A phenylalanine on a β-strand of the bacterial endoribonuclease YbeY offers a binder a broad, nonpolar ring to cover. YbeY is our target, and our binder is a nanobody.

The target sequence: MALNSLSLSLQFGKFPDAALHRAALPRHSVARWIRHALQSDAEITVRIVGAEEGQALNRDYRAKDYATNVLTFDYTQAPYVTADLVLCAPVVAKEAQDNQKTLQAHYAHLLVHGTLHAQGYDHETGEEDAEEMEALEIEILAGLGFDNPYR

The starting nanobody: QVQLVESGGGLVQAGGSLRLSCAASRRTSNIYSMAWFRQAPGKEREFVAKIYMTFDSTTYGDSVKGRFTISRDNAEYLVYLQMDSLKPEDTAVYYCAAAVVLNRGGRLVPYVYWGQGTQVTVSS

Predicted starting complex, target first:
């Protein structure tokens, strides 16, 4: 069957390694990954930020240097999802390196994860809910040609 | 908590212009972005425009590109939506939204706060 429609805005902030991250995130790939995780029509903004903009998210906690790989801002829900996925490039790159993943594979996982989150899936409400969400992520990523990110 | 107050709505003829304002009830350094959405009767709430507070970058919905401009005034924490070349299909309640990150027990938690909305009516 046809995939849900997606209006995608893919944006990169100003940071030294932006070209490396752009190469891992071709627009057509990002759109494909998100569409495979959608259960309704959606308008999604994906913004890839550097450390400076990532630190602005933590302005009140700068002294603690709290880093976050992805934040999801949910505006509207089904039947028409609108959300922002904000990903911190240096955190994503470090996690990919630490877990011996390609940058692209890690981005694909995080974008699928964030898209499910934007639709109301939640891995923090209990073990059963987390298992449901992880099972969906594994299935979607396998269909996209990526390995299981949890094993 | 952030409270948002929209103003500037009203009745305008097609081809005309309006400027909407959204004021945050207090200055907060944890607002990441502010956005405008709109909802016409019988339709889903639709993204209109967004501005990021750190670098003033902007994003627009396809239906308003080239006609609407989002901007802000740092002195008052005001966000504006300049709406030009208005059409009857722009008739809607316009909502201001703020994307905010809060620290809850050392964890960053994203929130979206909404204003009450302001009516814009474009007559043919």
């Amino acid at each position: 069957m046809a995939l849900n429609s997606l209006s995608l805005s893919l944006q990169f902030g100003k940071f030294p390694d932006a070209a490396l991250h752009r190469a891992a995130l071709p627009r057509h790939s990002v759109a494909r990954w998100i569409r495979h995780a959608l259960q309704s029509d959606a308008e999604i903004t994906v913004r890839i930020v550097g450390a400076e903009e990532g630190q602005a998210l933590n302005r009140d906690y700068r002294a603690k240097d709290y880093a976050t790989n992805v934040l999801t801002f949910d505006y509207t829900q089904a039947p028409y999802v609108t959300a922002d996925l904000v990903l911190c490039a240096p955190v994503v790159a470090k996690e990919a390196q630490d877990n011996q993943k390609t940058l692209q594979a890690h981005y694909a996982h995080l974008l699928v994860h964030g898209t499910l989150h934007a639709q109301g899936y939640d891995h923090e409400t209990g073990e059963e809910d987390a298992e449901e969400m992880e099972a969906l992520e594994i299935e979607i990523l396998a269909g996209l040609g990526f390995d299981n990110p949890y094993r | 908590q952030v409270q948002l107050v929209e103003s500037g709505g009203g009745l305008v003829q097609a081809g005309g212009s309006l400027r909407l304002s959204c004021a945050a009830s207090r200055r907060t350094s944890n607002i990441y972005s502010m956005a405008w959405f709109r909802q016409a009767p019988g339709k889903e709430r639709e993204f209109v425009a967004k501005i990021y507070m750190t670098f003033d970058s902007t994003t627009y919905g396809d239906s308003v590109k080239g006609r609407f401009t989002i901007s802000r005034d740092n002195a008052e924490y005001l966000v504006y939506l300049q709406m030009d070349s208005l059409k009857p299909e722009d008739t809607a309640v316009y909502y201001c939204a703020a994307a905010v990150v809060l620290n809850r027990g050392g964890r960053l938690v994203p929130y979206v706060y909404w204003g009450q909305g302001t009516q814009v009516t474009v007559s043919s």

That phenylalanine is F73, and it shares the target site with L57, Y75 and the acidic D84. Numbering runs sequentially along each chain, with no antibody scheme, and mutations are always in the binder. Every structure and every shift in binding here comes from computation, and none has been checked by experiment.

Binder A99 and P110 rest on target F73, P110 also meets target L71 and T72, and Y111 grazes F73. Do A99N, P110F and Y111G make the nanobody bind better? No, it is predicted to bind worse. N99 gains target Y75 and a hydrogen bond to the D74 backbone, but F110 keeps only F73. The lost coverage may outweigh the gains.

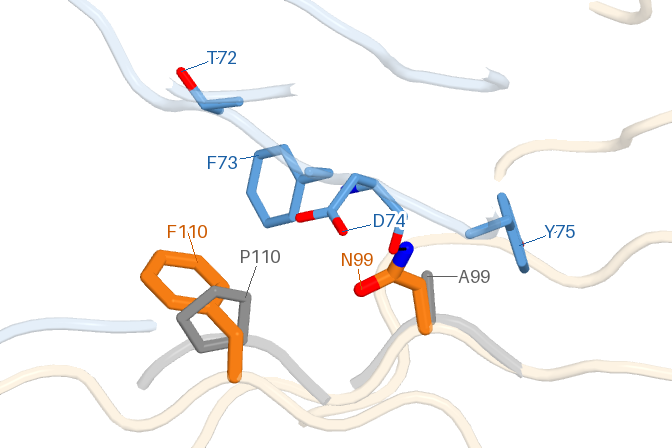
P110F and A99N near target F73 and D74, with the old binder laid onto the new pose, old side chains gray, new ones orange and target residues blue. The close-ups each come from a single predicted structure, whose polar contacts are dashed; only those that persist from model to model count as bonds in the text.

Binder S33 brushes target Y75 and D84, Y52 lies against target R47, and G106 has no steady partner. Can S33T, Y52H and G106D out-bind the start? No, the prediction falls far short. No reliable pose emerges, so contacts cannot tell us why.

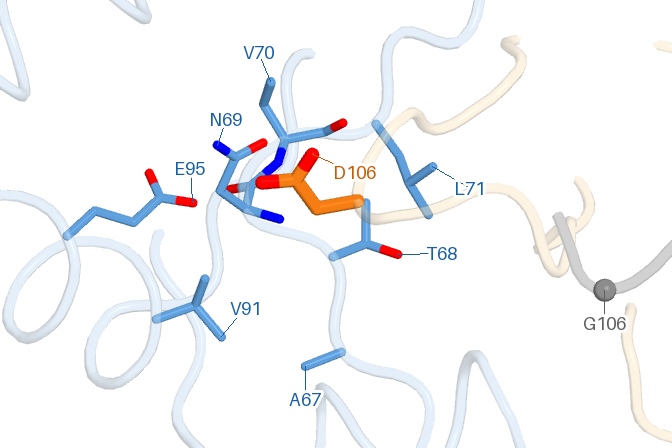
G106D laid onto the earlier design's pose, near target T68, N69 and E95.

Binder R107 makes no lasting target contact. How does R107H change affinity? It probably lowers it greatly. Again the complex cannot be modelled with confidence, and the cause stays unclear.

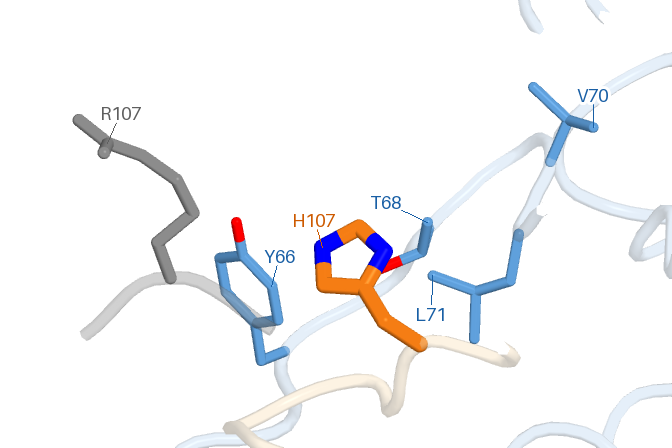
R107H laid onto the earlier design's pose, near target Y66 and T68.

Binder S29 skims target D60, N30 has no steady partner, and Y111 grazes target F73. Do S29G, N30T and Y111K make a weaker binder? Not weaker; predicted stronger, in fact. T30 now rests on target L57 and hydrogen-bonds to its backbone, while G29 makes no steady contact and K111 still grazes F73. The threonine is a plausible cause, though we cannot separate the three. All are carried forward in the best design so far.

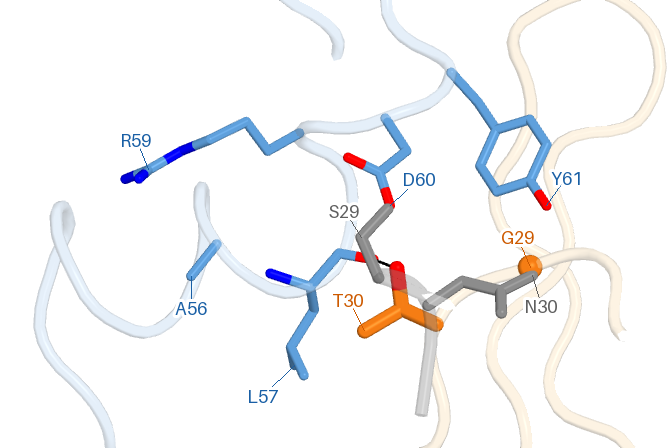
N30T and S29G near target L57 and D60.

Now binder S33 hydrogen-bonds to target Y75, F55 lies on target R47, and V112 covers target F73 and Y75. Do S33Y, F55I and V112N improve binding? No, predicted binding is far worse. Y33 adds a bond to target D84, I55 moves to target E53, and N112 bonds to the target D74 backbone but leaves F73. New polar contacts may be poor payment for nonpolar cover.

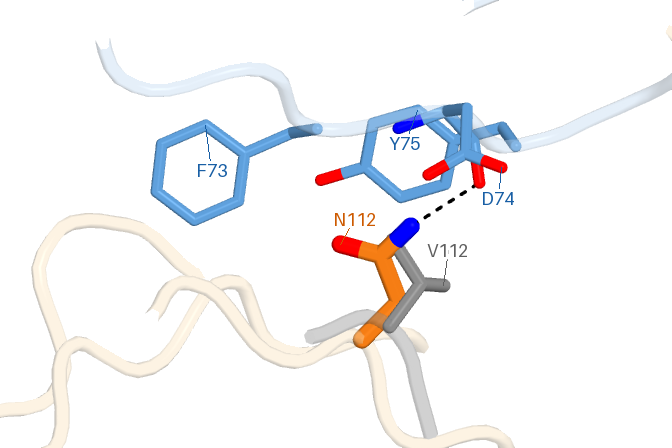
V112N beside target F73, D74 and Y75.

Binder S33 bonds to target Y75, A97 just reaches that ring, and L108 meets target N58 and T68. Can S33H, A97S and L108R out-bind the best design so far? No, they are predicted to fall short. H33 adds a bond to target D84, S97 changes little, and R108 bonds to target N58 and the L57 backbone. Binder T30 loses L57, so the arginine may merely displace an existing contact.

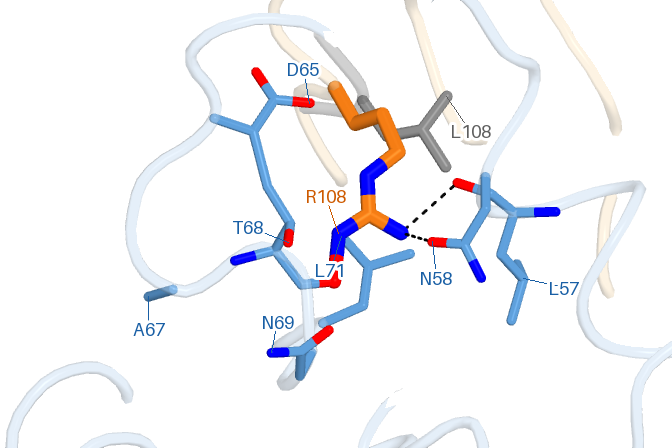
L108R among target L57, N58 and L71.

Binder T30 both touches target L57 and bonds to its backbone. What does T30S do to affinity? It probably lowers it, by the prediction. Serine keeps the hydrogen bond but loses the packing, suggesting that threonine's methyl group helps, perhaps partly by shaping the loop.

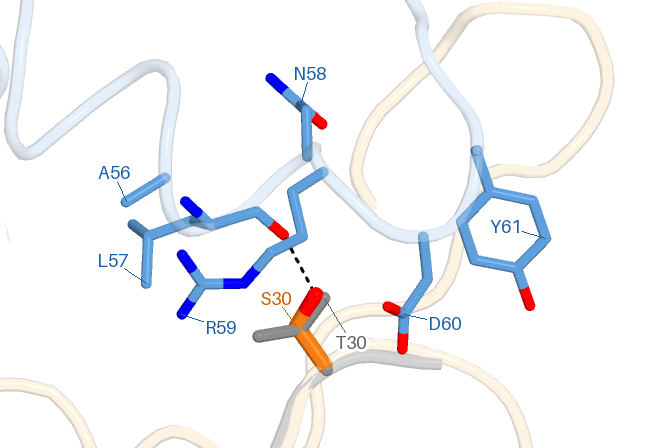
T30S near target A56, L57 and N58.

Binder Y32 nestles among target L57, F73, D84 and V86. Might Y32R weaken the binder? Yes, it is predicted to be much weaker. Arginine only skims target E53, F73 and V86, and the pose shifts. A flexible, charged chain seems a poor substitute for a ring on this largely nonpolar patch.

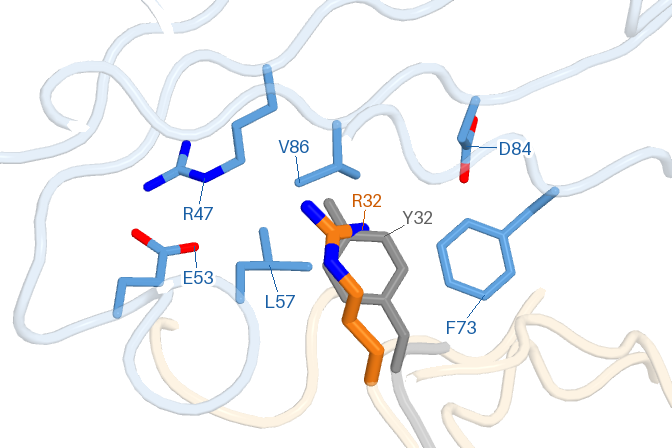
Y32R among target E53, L57, F73 and V86.

Alongside Y32 in that patch, binder K50 forms a salt bridge with target D84, and A99 touches target F73 and Y75. Do Y32W, K50Q and A99L bind better? No, computed binding drops sharply. W32 still covers the patch, both it and Q50 hydrogen-bond to D84, and L99 keeps its partners, but the pose shifts. Extra bulk or the lost salt bridge could be responsible.

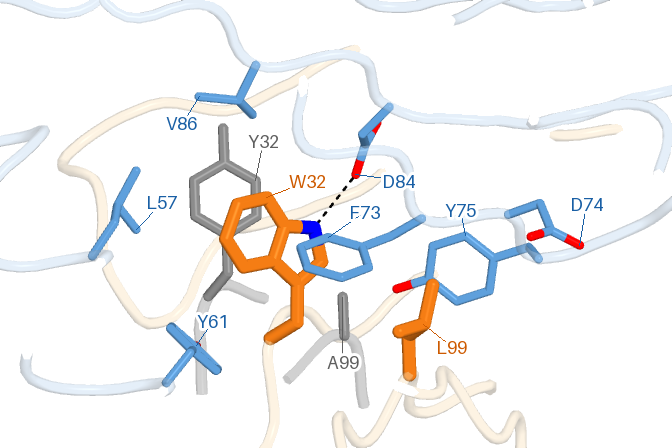
Y32W and A99L near target L57, F73, Y75 and D84.

Binder V101 sits against target L57, L71 and F73. Can V101L beat the best design so far? No, the prediction is a tie. Leucine meets the same residues, so either nonpolar chain appears to serve. Valine stays.

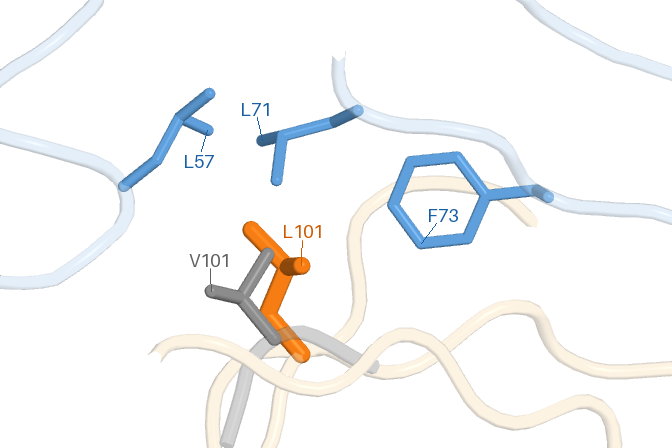
V101L beside target L57, L71 and F73.

Binder Y32 occupies its patch, T54 brushes target E53 and L57, and L108 meets target N58 and T68. How do Y32L, T54N and L108H change affinity? They are expected to lower it. L32 retains only target F73, while N54 just skims E53 and H108 just skims L57. Thinner packing is a likely explanation.

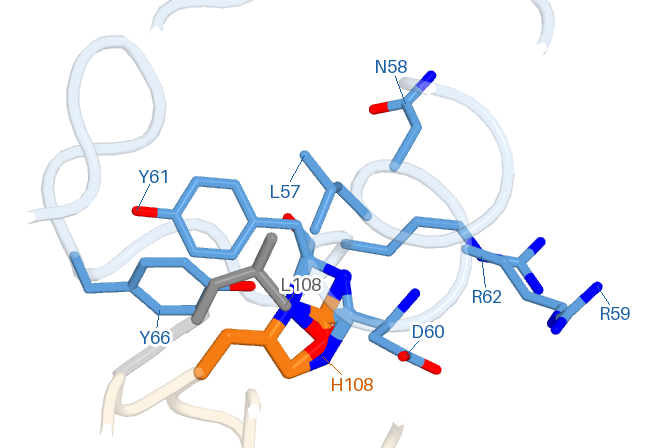
L108H near target L57, N58 and Y61.

Binder G106 lightly touches target Y66. Would you expect G106Y to make a weaker binder? Yes, far weaker by the prediction. Tyrosine also only grazes Y66, and binder L108 loses target T68, which hardly explains so large a drop. Perhaps the loop needs a backbone shape that glycine adopts easily.

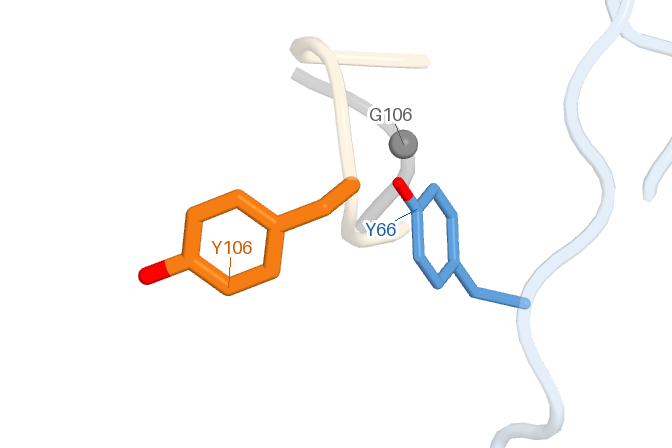
G106Y beside target Y66.

Binder P110 lies along target L71, T72 and F73. Does P110G improve binding? Yes, predicted binding goes up. Glycine scarcely touches those residues, but binder R107 reaches target E124, and the L108 backbone bonds to target T68. Glycine may let CDR3 settle in a way that neither proline nor the earlier phenylalanine allows. P110G joins the best design so far.

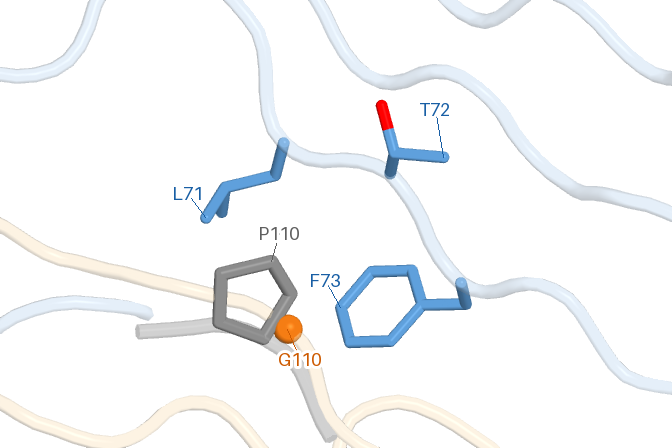
P110G beside target L71, T72 and F73.

Binder R26 has no steady partner, Y32 covers target L57, F73 and V86, and F55 meets target R47 and E53. Can R26K, Y32R and F55H out-bind this design? No, they fall far short in the prediction. K26 stays free and H55 bonds to R47. R32 keeps the patch and forms a salt bridge with E53, but lies near the positive R47, where repulsion may offset that gain.

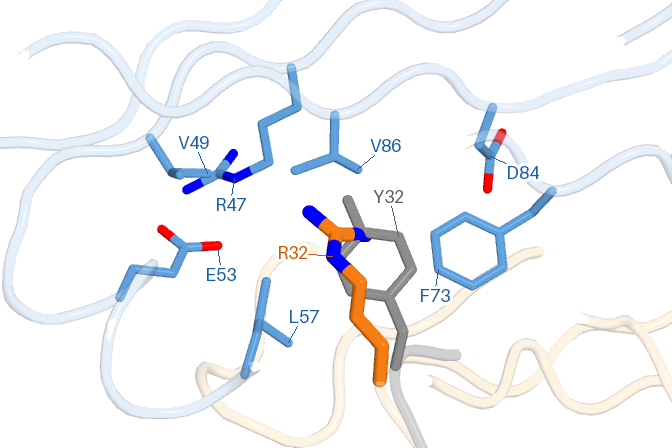
Y32R near target R47, E53 and F73.

Binder T28 makes no lasting target contact. How does T28S affect affinity? It probably leaves it unchanged, as computed. Serine finds no partner either, and T28 stays.

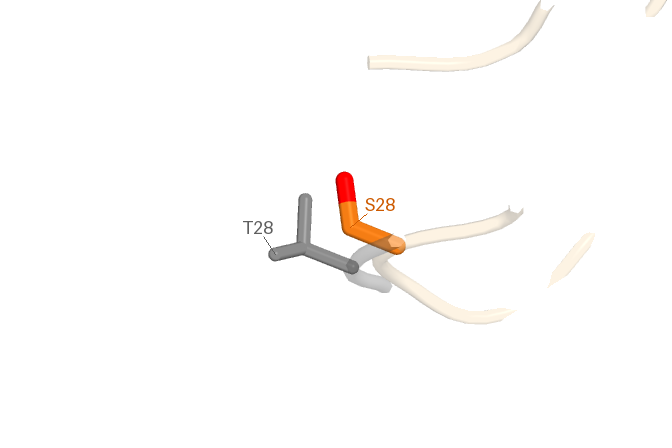
T28S, with no target residue close enough to draw.

Binder S33 still hydrogen-bonds to target Y75. Does S33V weaken the binder? Not at all; it is predicted to strengthen it. Valine only brushes Y75, but binder Y52 now touches and hydrogen-bonds to target D84. A small nonpolar residue may position its neighbours better than the more polar or larger ones seen here. S33V is carried forward.

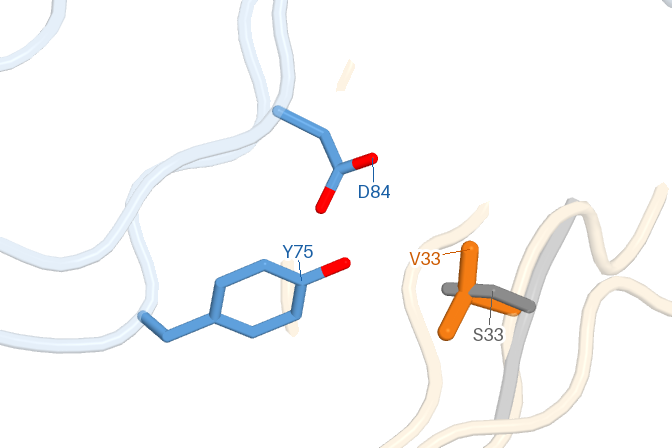
S33V near target Y75 and D84.

Binder N103 hydrogen-bonds to target N58. Does N103G bind better? No, predicted binding stays about the same. Glycine merely grazes target Y61, so the lost bond seems to be worth little. N103 stays.

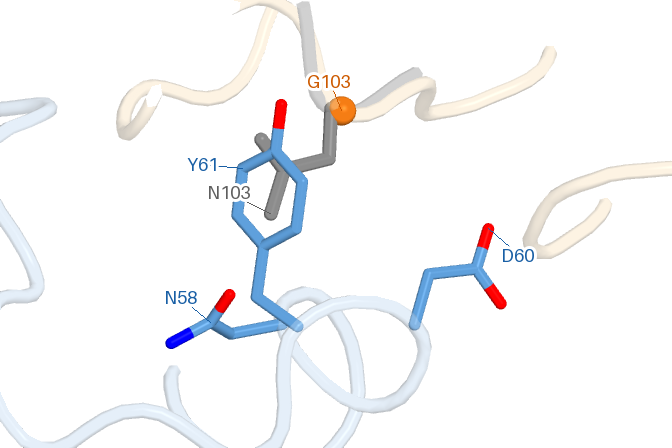
N103G near target N58, D60 and Y61.

Binder Y32 covers its patch, R107 rests on target Y66, and V112 spans target F73 and Y75. Can Y32K, R107Y and V112M out-bind the best design so far? No, they are predicted to fall far short. The pose shifts, with K32 touching target L57 and bonding to the A56 backbone, and Y107 moving to target H123 and E124. Both K32 and M112 leave F73, which may account for much of the loss.

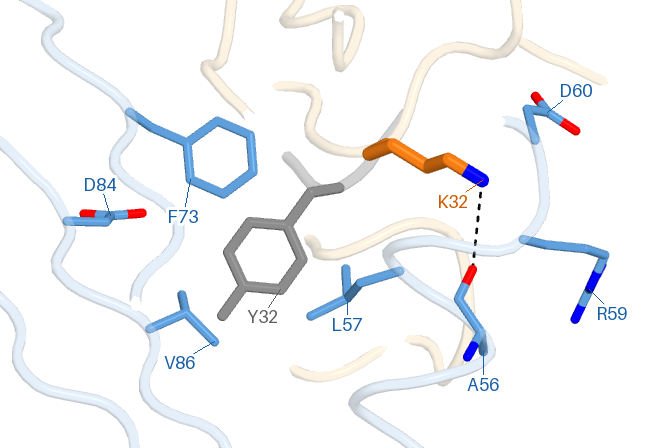
Y32K near target A56, L57 and F73.

The best design overall carries S29G, N30T, S33V, P110G and Y111K. Its interface is confidently modelled, and it is predicted to bind far better than the start.

Its sequence: QVQLVESGGGLVQAGGSLRLSCAASRRTGTIYVMAWFRQAPGKEREFVAKIYMTFDSTTYGDSVKGRFTISRDNAEYLVYLQMDSLKPEDTAVYYCAAAVVLNRGGRLVGKVYWGQGTQVTVSS

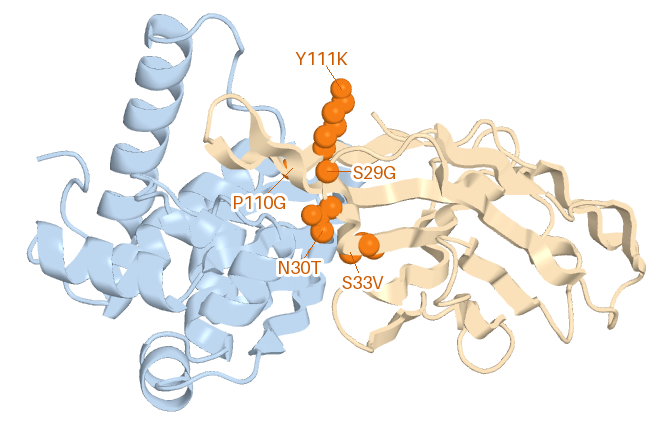
The final complex, with the target pale blue, the binder pale orange and side chains that differ from the start as orange spheres.

So what does YbeY want from a binder? The predictions favor nonpolar cover over target L57, F73 and Y75. That means tyrosine at binder position 32, compact side chains at 99 and 112, and valine or leucine at 101, with framework F37 and W114 against Y75. Around this core, the favored design has threonine at 30 to meet the target L57 backbone, valine at 33, and K50 and Y52 to pair with target D84. In CDR3, the predictions prefer glycine at 106 and 110 and arginine at 107.

They argue against a positive charge at 32, a bulky residue at 106, and giving up contact with target F73 in return for extra hydrogen bonds. They also warn against assuming that a loop residue with little target contact is free to change.